# Shaping a minibinder for a HigA antidote protein

The target is a bacterial addiction module antidote protein of the HigA family, the antitoxin partner in a toxin–antitoxin pair.

Target sequence: MTQKNKLPPVHPGEILKHDILPEAGLSVTAAAKALGISRQMLHDILAGRKPLSAVMCLKLSRLFGSTPEFWMRLQAAHDLKMAEQDKKIMALVAKITPVNVGKDVHA

The site combines nonpolar and charged side chains on several helices with a connecting loop and the target's N-terminal tail. The binder has 65 residues and meets the site with two helices and the loop between them.

Starting binder: QPVTETQVRVILKLLGRALRRVLKGMAQSDDPENPITGVDPEDLAIFLDLVDQATKMVKQYKAQQ

In silico complex, binder last:
């Protein structure tokens, strides 16, 4: 995969911090209470230090009206783009041969 | 489940952000004669999913009025 897409990976916590909490008018304290998590847990998510779990995706969708799949998709996209930027990971991936069962080509 | 005005405002904010990301990809394309090559298909898929969600939420909100 080339680096032709110049946009940085986006952690879902960044979207929560800069777009959602302000639009909803919620402080970190109020949001943490509404989500039933500690303020520390929410701060870690907003800072991009912790991923969204499936349970968290369910809670976010209930609170804000989005779907859990939207949040899971954002997290997966972020994680995939981060892995694609890791040279050691991509070297390991490159060693895997695509499957070709029953298509033995002898020249 | 009733849809609140705040939930509608949040989904519309998310939709706008997703659109801007798609357009920014086009603006940063390495091929100025074909800016579509700068669009990340995942960004487009996220935007389209939000269009569907926002449409449903707005319809439900209006039906509740």
């Amino acid at each position: 995969m080339t680096q032709k897409n110049k946009l940085p990976p986006v952690h879902p916590g960044e979207i929560l911090k800069h777009d959602i909490l302000p639009e909803a008018g919620l402080s970190v304290t109020a949001a943490a209470k509404a989500l039933g998590i500690s303020r520390q847990m929410l701060h870690d998510i907003l800072a991009g230090r912790k991923p969204l779990s499936a349970v968290m995706c369910l809670k976010l969708s209930r609170l804000f009206g989005s779907t859990p799949e939207f949040w899971m998709r954002l997290q997966a996209a972020h994680d995939l783009k981060m892995a694609e930027q890791d040279k050691k990971i991509m070297a390991l991936v490159a060693k895997i041969t695509p499957v070709n069962v029953g298509k033995d080509v002898h020249a | 489940q009733p849809v609140t005005e705040t939930q509608v405002r949040v989904i519309l904010k998310l939709l706008g952000r997703a659109l801007r990301r798609v357009l920014k990809g086009m603006a940063q394309s390495d091929d100025p004669e074909n800016p579509i090559t700068g669009v990340d298909p995942e960004d487009l898929a996220i935007f389209l999913d939000l269009v569907d969600q926002a449409t449903k939420m707005v319809k439900q909100y209006k039906a509740q009025q």

All structures and binding outcomes described here are computed predictions, and none comes from an assay. Each mutant is made from, and compared with, the best design so far, called the incumbent. Target residues are identified as such, and all others belong to the binder.

## The two helices and their connecting loop

The Val10 to Ile mutant, modelled with the target, seems to bind no differently from the starting design. Both side chains touch target Ile20 and Phe64, while isoleucine trades target Ala24 for Glu23. The extra carbon apparently fits without benefit, so valine stays.

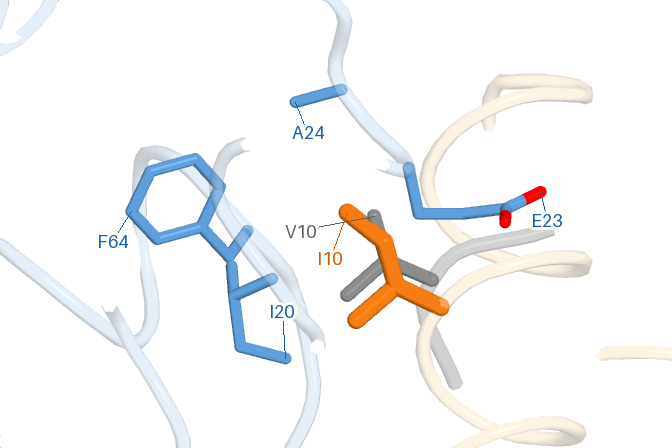
Val10 to Ile, with the old side chain in gray, the new one in orange, and target Ile20, Glu23, Ala24 and Phe64 in blue. Throughout, dashed lines are the polar contacts of just the one model drawn; the text goes by what most predictions agree on, which may be fewer bonds.

Pairing Gln1 to Met with Asp30 to Glu gives a binder predicted to be on par with the incumbent. Methionine still rests against target Arg62 but loses the hydrogen bond, and glutamate touches target Lys6 without the former salt bridge. Neither polar link appears decisive, and neither substitution is kept.

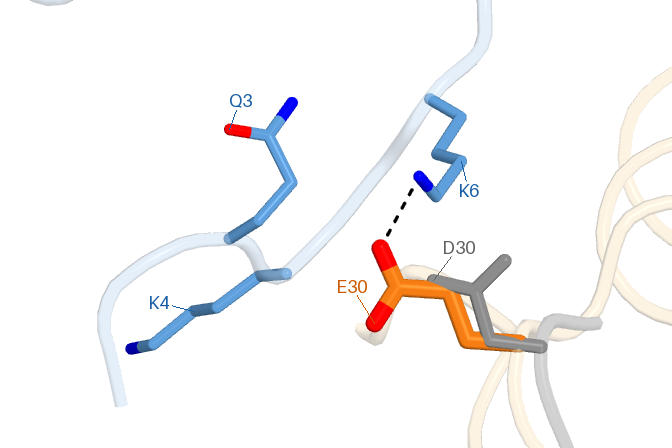
Asp30 to Glu, beside target Gln3, Lys4 and Lys6.

With Gln28 to Ala and Ile46 to Ala applied, binding is expected to weaken, and the pair is dropped. Gln28 only grazes target Lys6 and Leu7, whereas Ile46, on the second helix, lies against target Phe70, Arg73 and Leu74. Neither alanine holds a lasting contact. Lost isoleucine packing is the likelier cause, although the two effects are not separated.

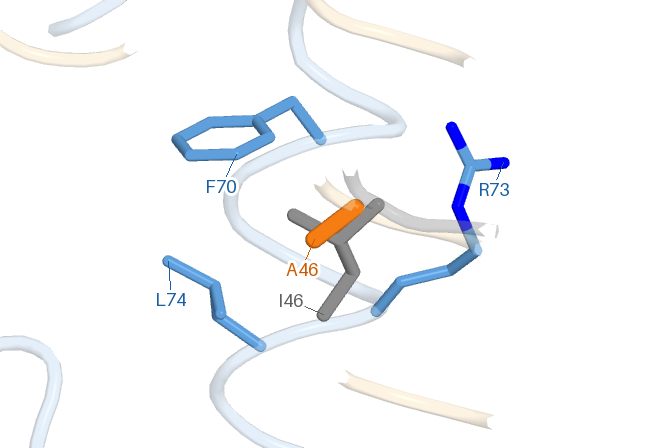
Ile46 to Ala, facing target Phe70, Arg73 and Leu74.

Arg9 to Lys leaves the modelled interaction about as strong as before. Lysine keeps this first-helix position against target Glu23 but gives up the salt bridge, which therefore seems to contribute little. Arginine remains.

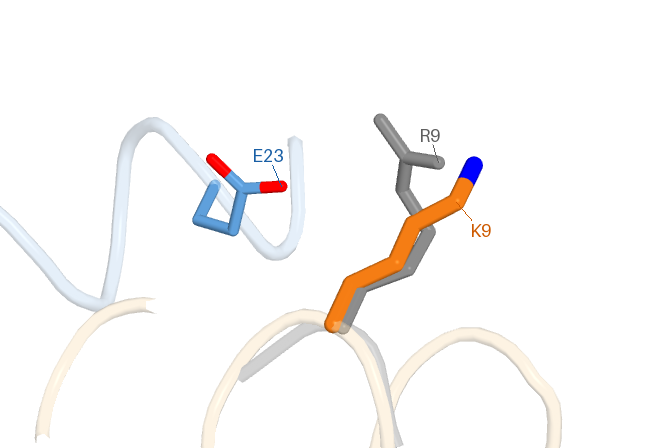
Arg9 to Lys, next to target Glu23.

With Thr37 to Gln in place, the binder is predicted to outperform the incumbent, and it takes over. In this loop position threonine has no consistent partner, while glutamine brushes target Met1, Thr2 and Gln3. Meanwhile, the backbones of Gln28 and Asp30 gain hydrogen bonds to target Gln3, so the benefit may come indirectly, from how the tail settles.

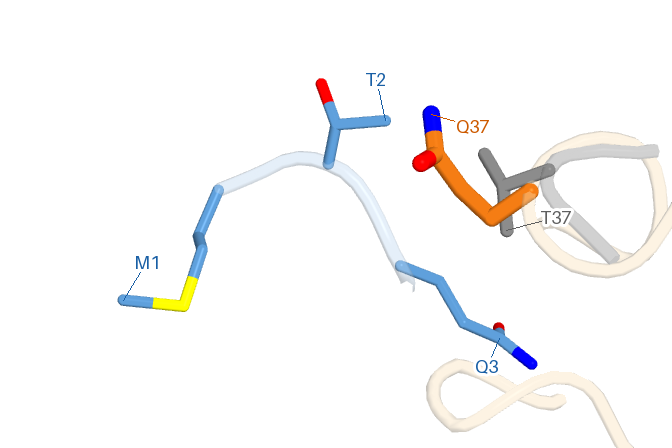
Thr37 to Gln, near target Met1, Thr2 and Gln3.

For Lys13 to Tyr, the computed result is weaker binding, so lysine stays. On the first helix, tyrosine preserves the contact with target Asp19 and also reaches target Glu23, which loses its packing with Arg9 and Val10. A ring is plausibly a poor exchange for a positive charge near two acidic side chains.

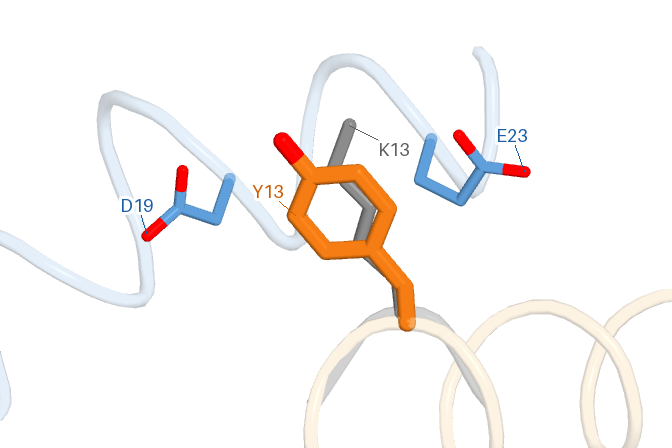
Lys13 to Tyr, with target Asp19 and Glu23.

The mutant combining Ile46 to Met and Leu50 to Asp appears, in the model, to be a far weaker binder and is discarded. Methionine retains target Arg73 and Leu74 and adds target Phe70, but aspartate scarcely reaches that ring, against which Leu50 packs. A carboxylate is costly to strip of water beside a nonpolar surface, making Asp50 the main suspect, though methionine may share the blame.

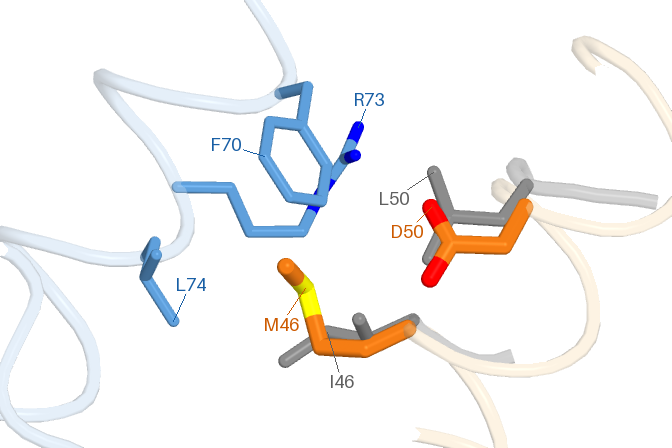
Ile46 to Met and Leu50 to Asp, opposite target Phe70, Arg73 and Leu74.

Gln37 to Ala is predicted to bind about as well as the incumbent, which stays. Of the three light contacts with the tail, only that with target Gln3 survives. This suggests that the earlier gain does not depend on the glutamine amide.

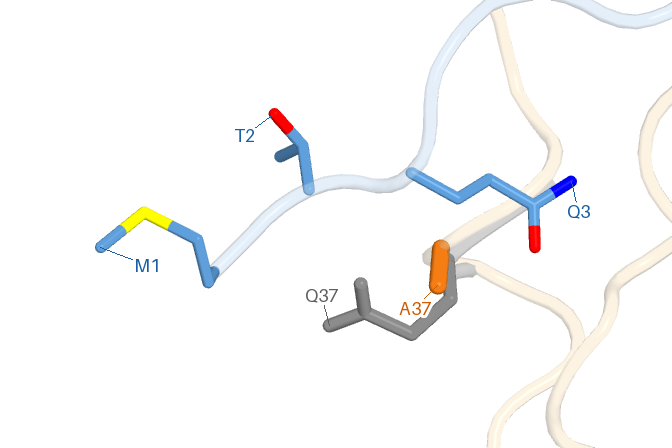
Gln37 to Ala, near target Met1, Thr2 and Gln3.

Once Lys13 to Asn is applied, predicted binding falls, and lysine is again retained. Asparagine leaves target Asp19 and touches target Glu23 instead. Two quite different neutral replacements now fare worse, supporting the inference that positive charge matters here.

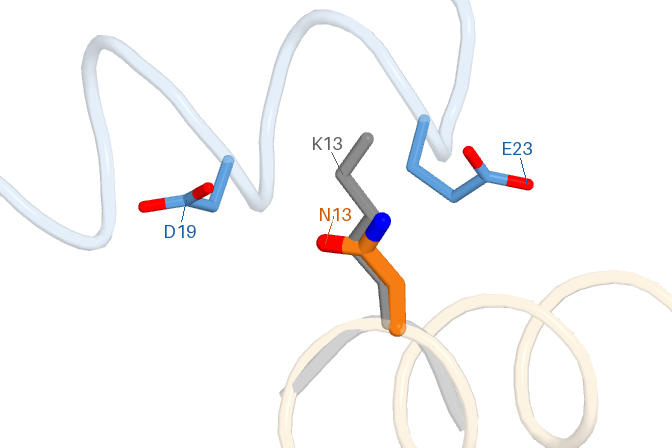
Lys13 to Asn, with target Asp19 and Glu23.

Val10 to Ile, now on the Gln37 background, leaves computed affinity essentially undisturbed. Isoleucine holds target Ile20, Glu23 and Phe64 but lets go of target Ala24. Either branched side chain seems to serve, and valine continues.

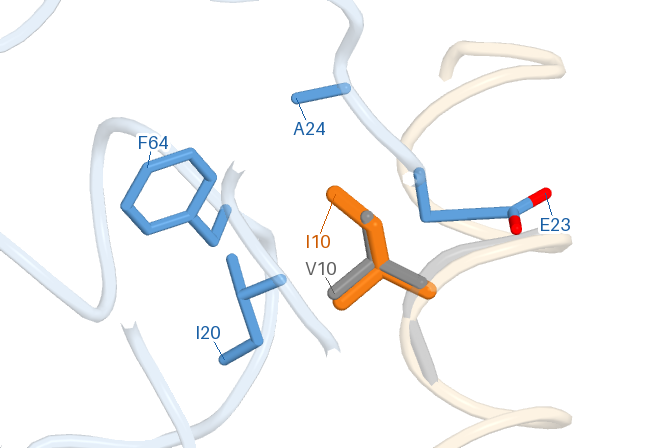
Val10 to Ile, among target Ile20, Glu23, Ala24 and Phe64.

## Polar contacts at the two ends of the site

With Asp40 to Asn and Leu50 to Tyr in place, the binder is predicted to fall far below the incumbent and is set aside. Asp40 normally hydrogen bonds to target Asn5 and pairs with target Lys81, while Leu50 meets target Phe70. The mutant cannot be placed reliably on the target, so lost charge and excess bulk are only possible explanations.

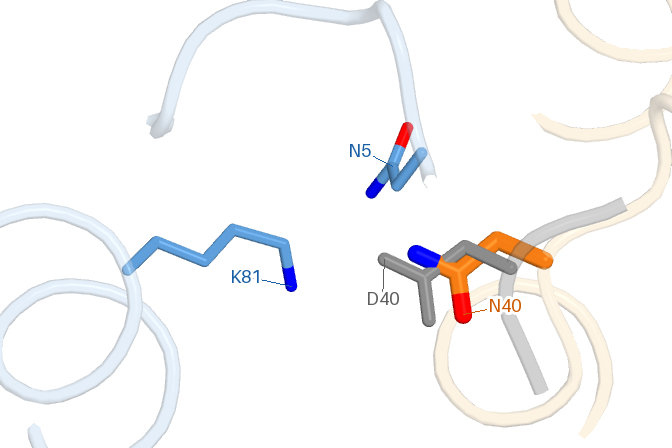
Asp40 to Asn, with target Asn5 and Lys81.

The computation for Gln7 to Phe with Gln53 to Leu gives much weaker binding, and neither is kept. In the incumbent, Gln7 hydrogen bonds to the backbone of target Arg62 and Leu63, and Gln53 to that of target Thr67. Nonpolar side chains cannot make these bonds, a plausible cause, although the mutant has no dependable binding geometry to inspect.

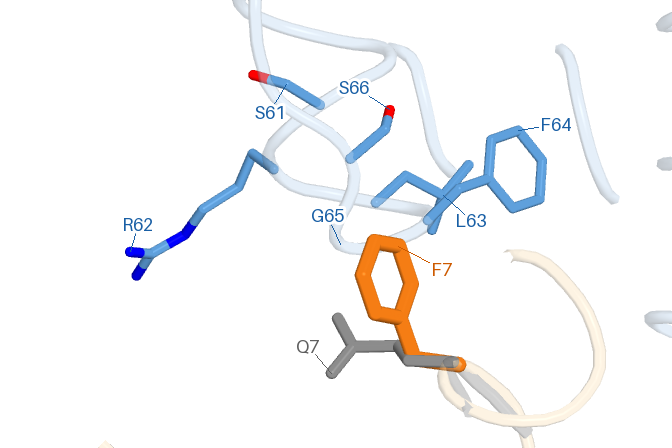
Gln7 to Phe, overlaid on the earlier design's pose, beside target residues Ser61 through Ser66.

Modelled in the complex, the mutant carrying Gln28 to Leu and Asp40 to Ser seems a weaker binder and is passed over. Leucine adds contact with target Leu7, but the backbone bond to target Gln3 disappears. Serine barely reaches target Asn5, and target Lys81 loses its salt bridges to both Asp40 and Asp43. These polar losses probably outweigh the added packing.

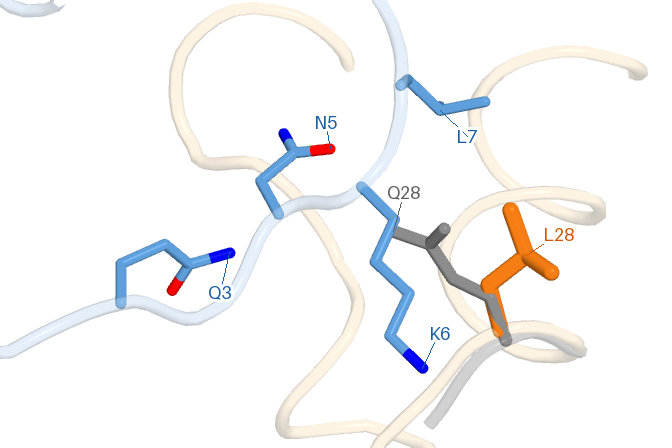
Gln28 to Leu, alongside target Gln3, Asn5, Lys6 and Leu7.

Asp40 to Leu alone is predicted to bind more loosely than the incumbent. Leucine lies against target Gln3 and Asn5, but forfeits the hydrogen bond to the latter and the salt bridge to target Lys81. Nearby backbone bonds rearrange, apparently without compensating. Aspartate stays, its carboxylate seemingly well matched to these partners.

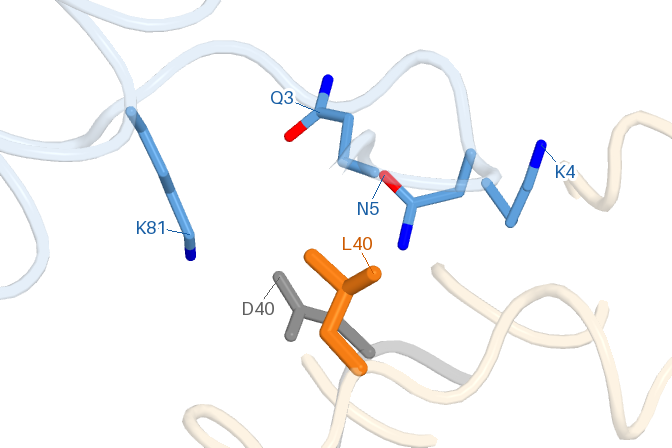
Asp40 to Leu, with target Gln3, Lys4, Asn5 and Lys81.

Applying Gln7 to Leu reduces the expected binding, so glutamine is retained. Leucine still touches target Phe64 but loses target Gly65 and both hydrogen bonds to the target backbone. Val10 also parts from target Phe64. As with phenylalanine, the likely problem is a nonpolar side chain facing backbone groups that need a polar partner.

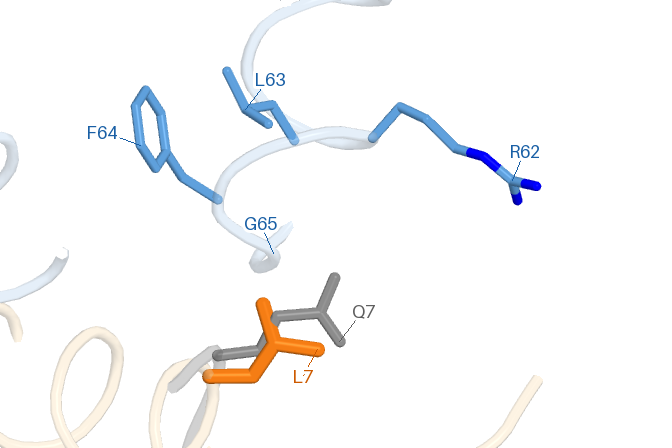
Gln7 to Leu, against target Arg62, Leu63, Phe64 and Gly65.

## The target's tail and the adjoining surface

Gly25 to Ser reinforces the predicted interaction, and this mutant becomes the incumbent. Glycine, on the first helix, grazes target Leu7, and serine lightly touches target Asn5 as well. Gln28 and Asp30 lose their links to target Gln3. These contacts do not explain the gain, though serine may restrain the backbone more than glycine does.

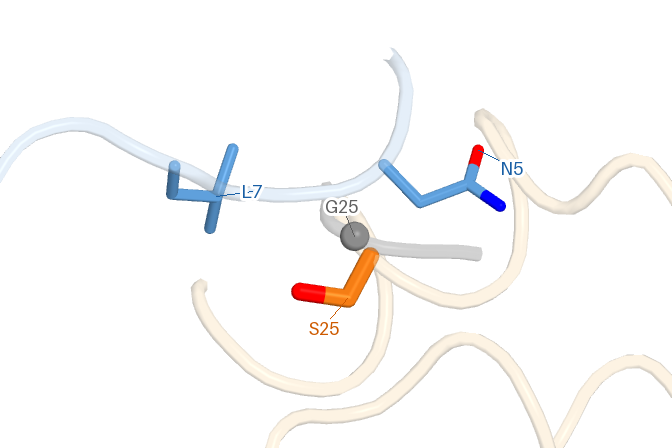
Gly25 to Ser, near target Asn5 and Leu7.

With Thr6 to Val and Asp43 to Trp in place, the binder is predicted to surpass the incumbent, and both are carried forward. Valine, like threonine, sits against target Ala24. Tryptophan exchanges a salt bridge with target Lys81 for packing against target Val10 and Leu74. Covering this nonpolar surface with a large ring is an attractive explanation, but neither substitution is tested alone.

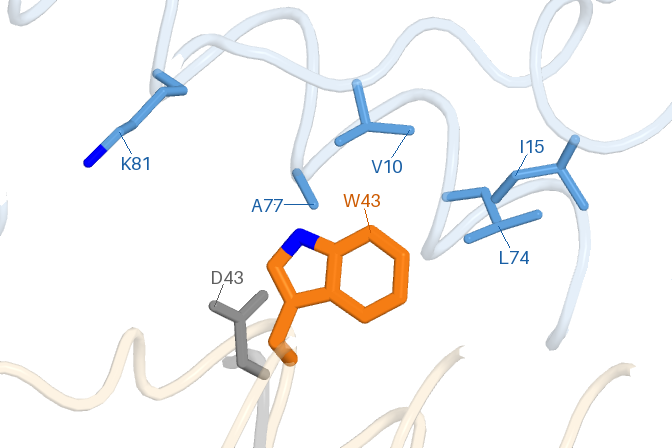
Asp43 to Trp, among target Val10, Ile15, Leu74, Ala77 and Lys81.

Computed binding for the reversion Gln37 to Thr is about unaltered, and glutamine stays. Either residue merely brushes target Lys4. The earlier advantage of glutamine may have depended on the loop's contacts with target Gln3, which have since disappeared.

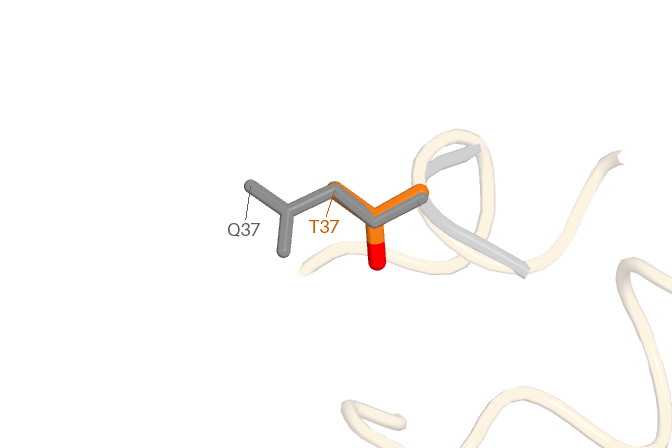
Gln37 to Thr, with no target residue close enough to be drawn.

## The interface as a whole

The best design carries Thr6 to Val, Gly25 to Ser, Thr37 to Gln and Asp43 to Trp. It is predicted to bind far better than the starting design, and its interface is modelled with confidence.

Final binder: QPVTEVQVRVILKLLGRALRRVLKSMAQSDDPENPIQGVDPEWLAIFLDLVDQATKMVKQYKAQQ

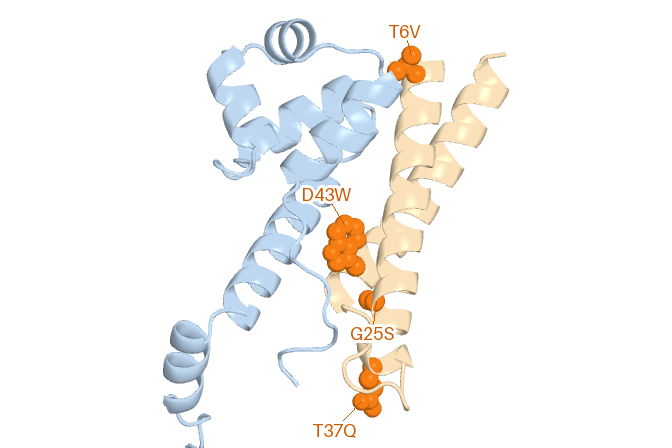
The final complex, with the target in pale blue, the binder in pale orange, and side chains that differ from the start as orange spheres.

The predictions favor a nonpolar center: valine or isoleucine at binder position 10 against target Ile20 and Phe64, with Ile46 and Leu50 around target Phe70. Evidence for the latter two comes only from paired substitutions. Trp43 extends this surface and is favored together with Val6.

Around that center, the predictions favor Gln7 for bonding to the target backbone, positive Lys13 near target Asp19, acidic Asp40 between target Asn5 and Lys81, and serine over glycine at position 25. Gln53 is prudent to keep, while position 9 accepts lysine and position 37 depends on context. The changes to avoid are truncating Ile46, placing charge or a bulky ring at position 50, neutralizing Lys13, and replacing Gln7 or Asp40 with nonpolar side chains.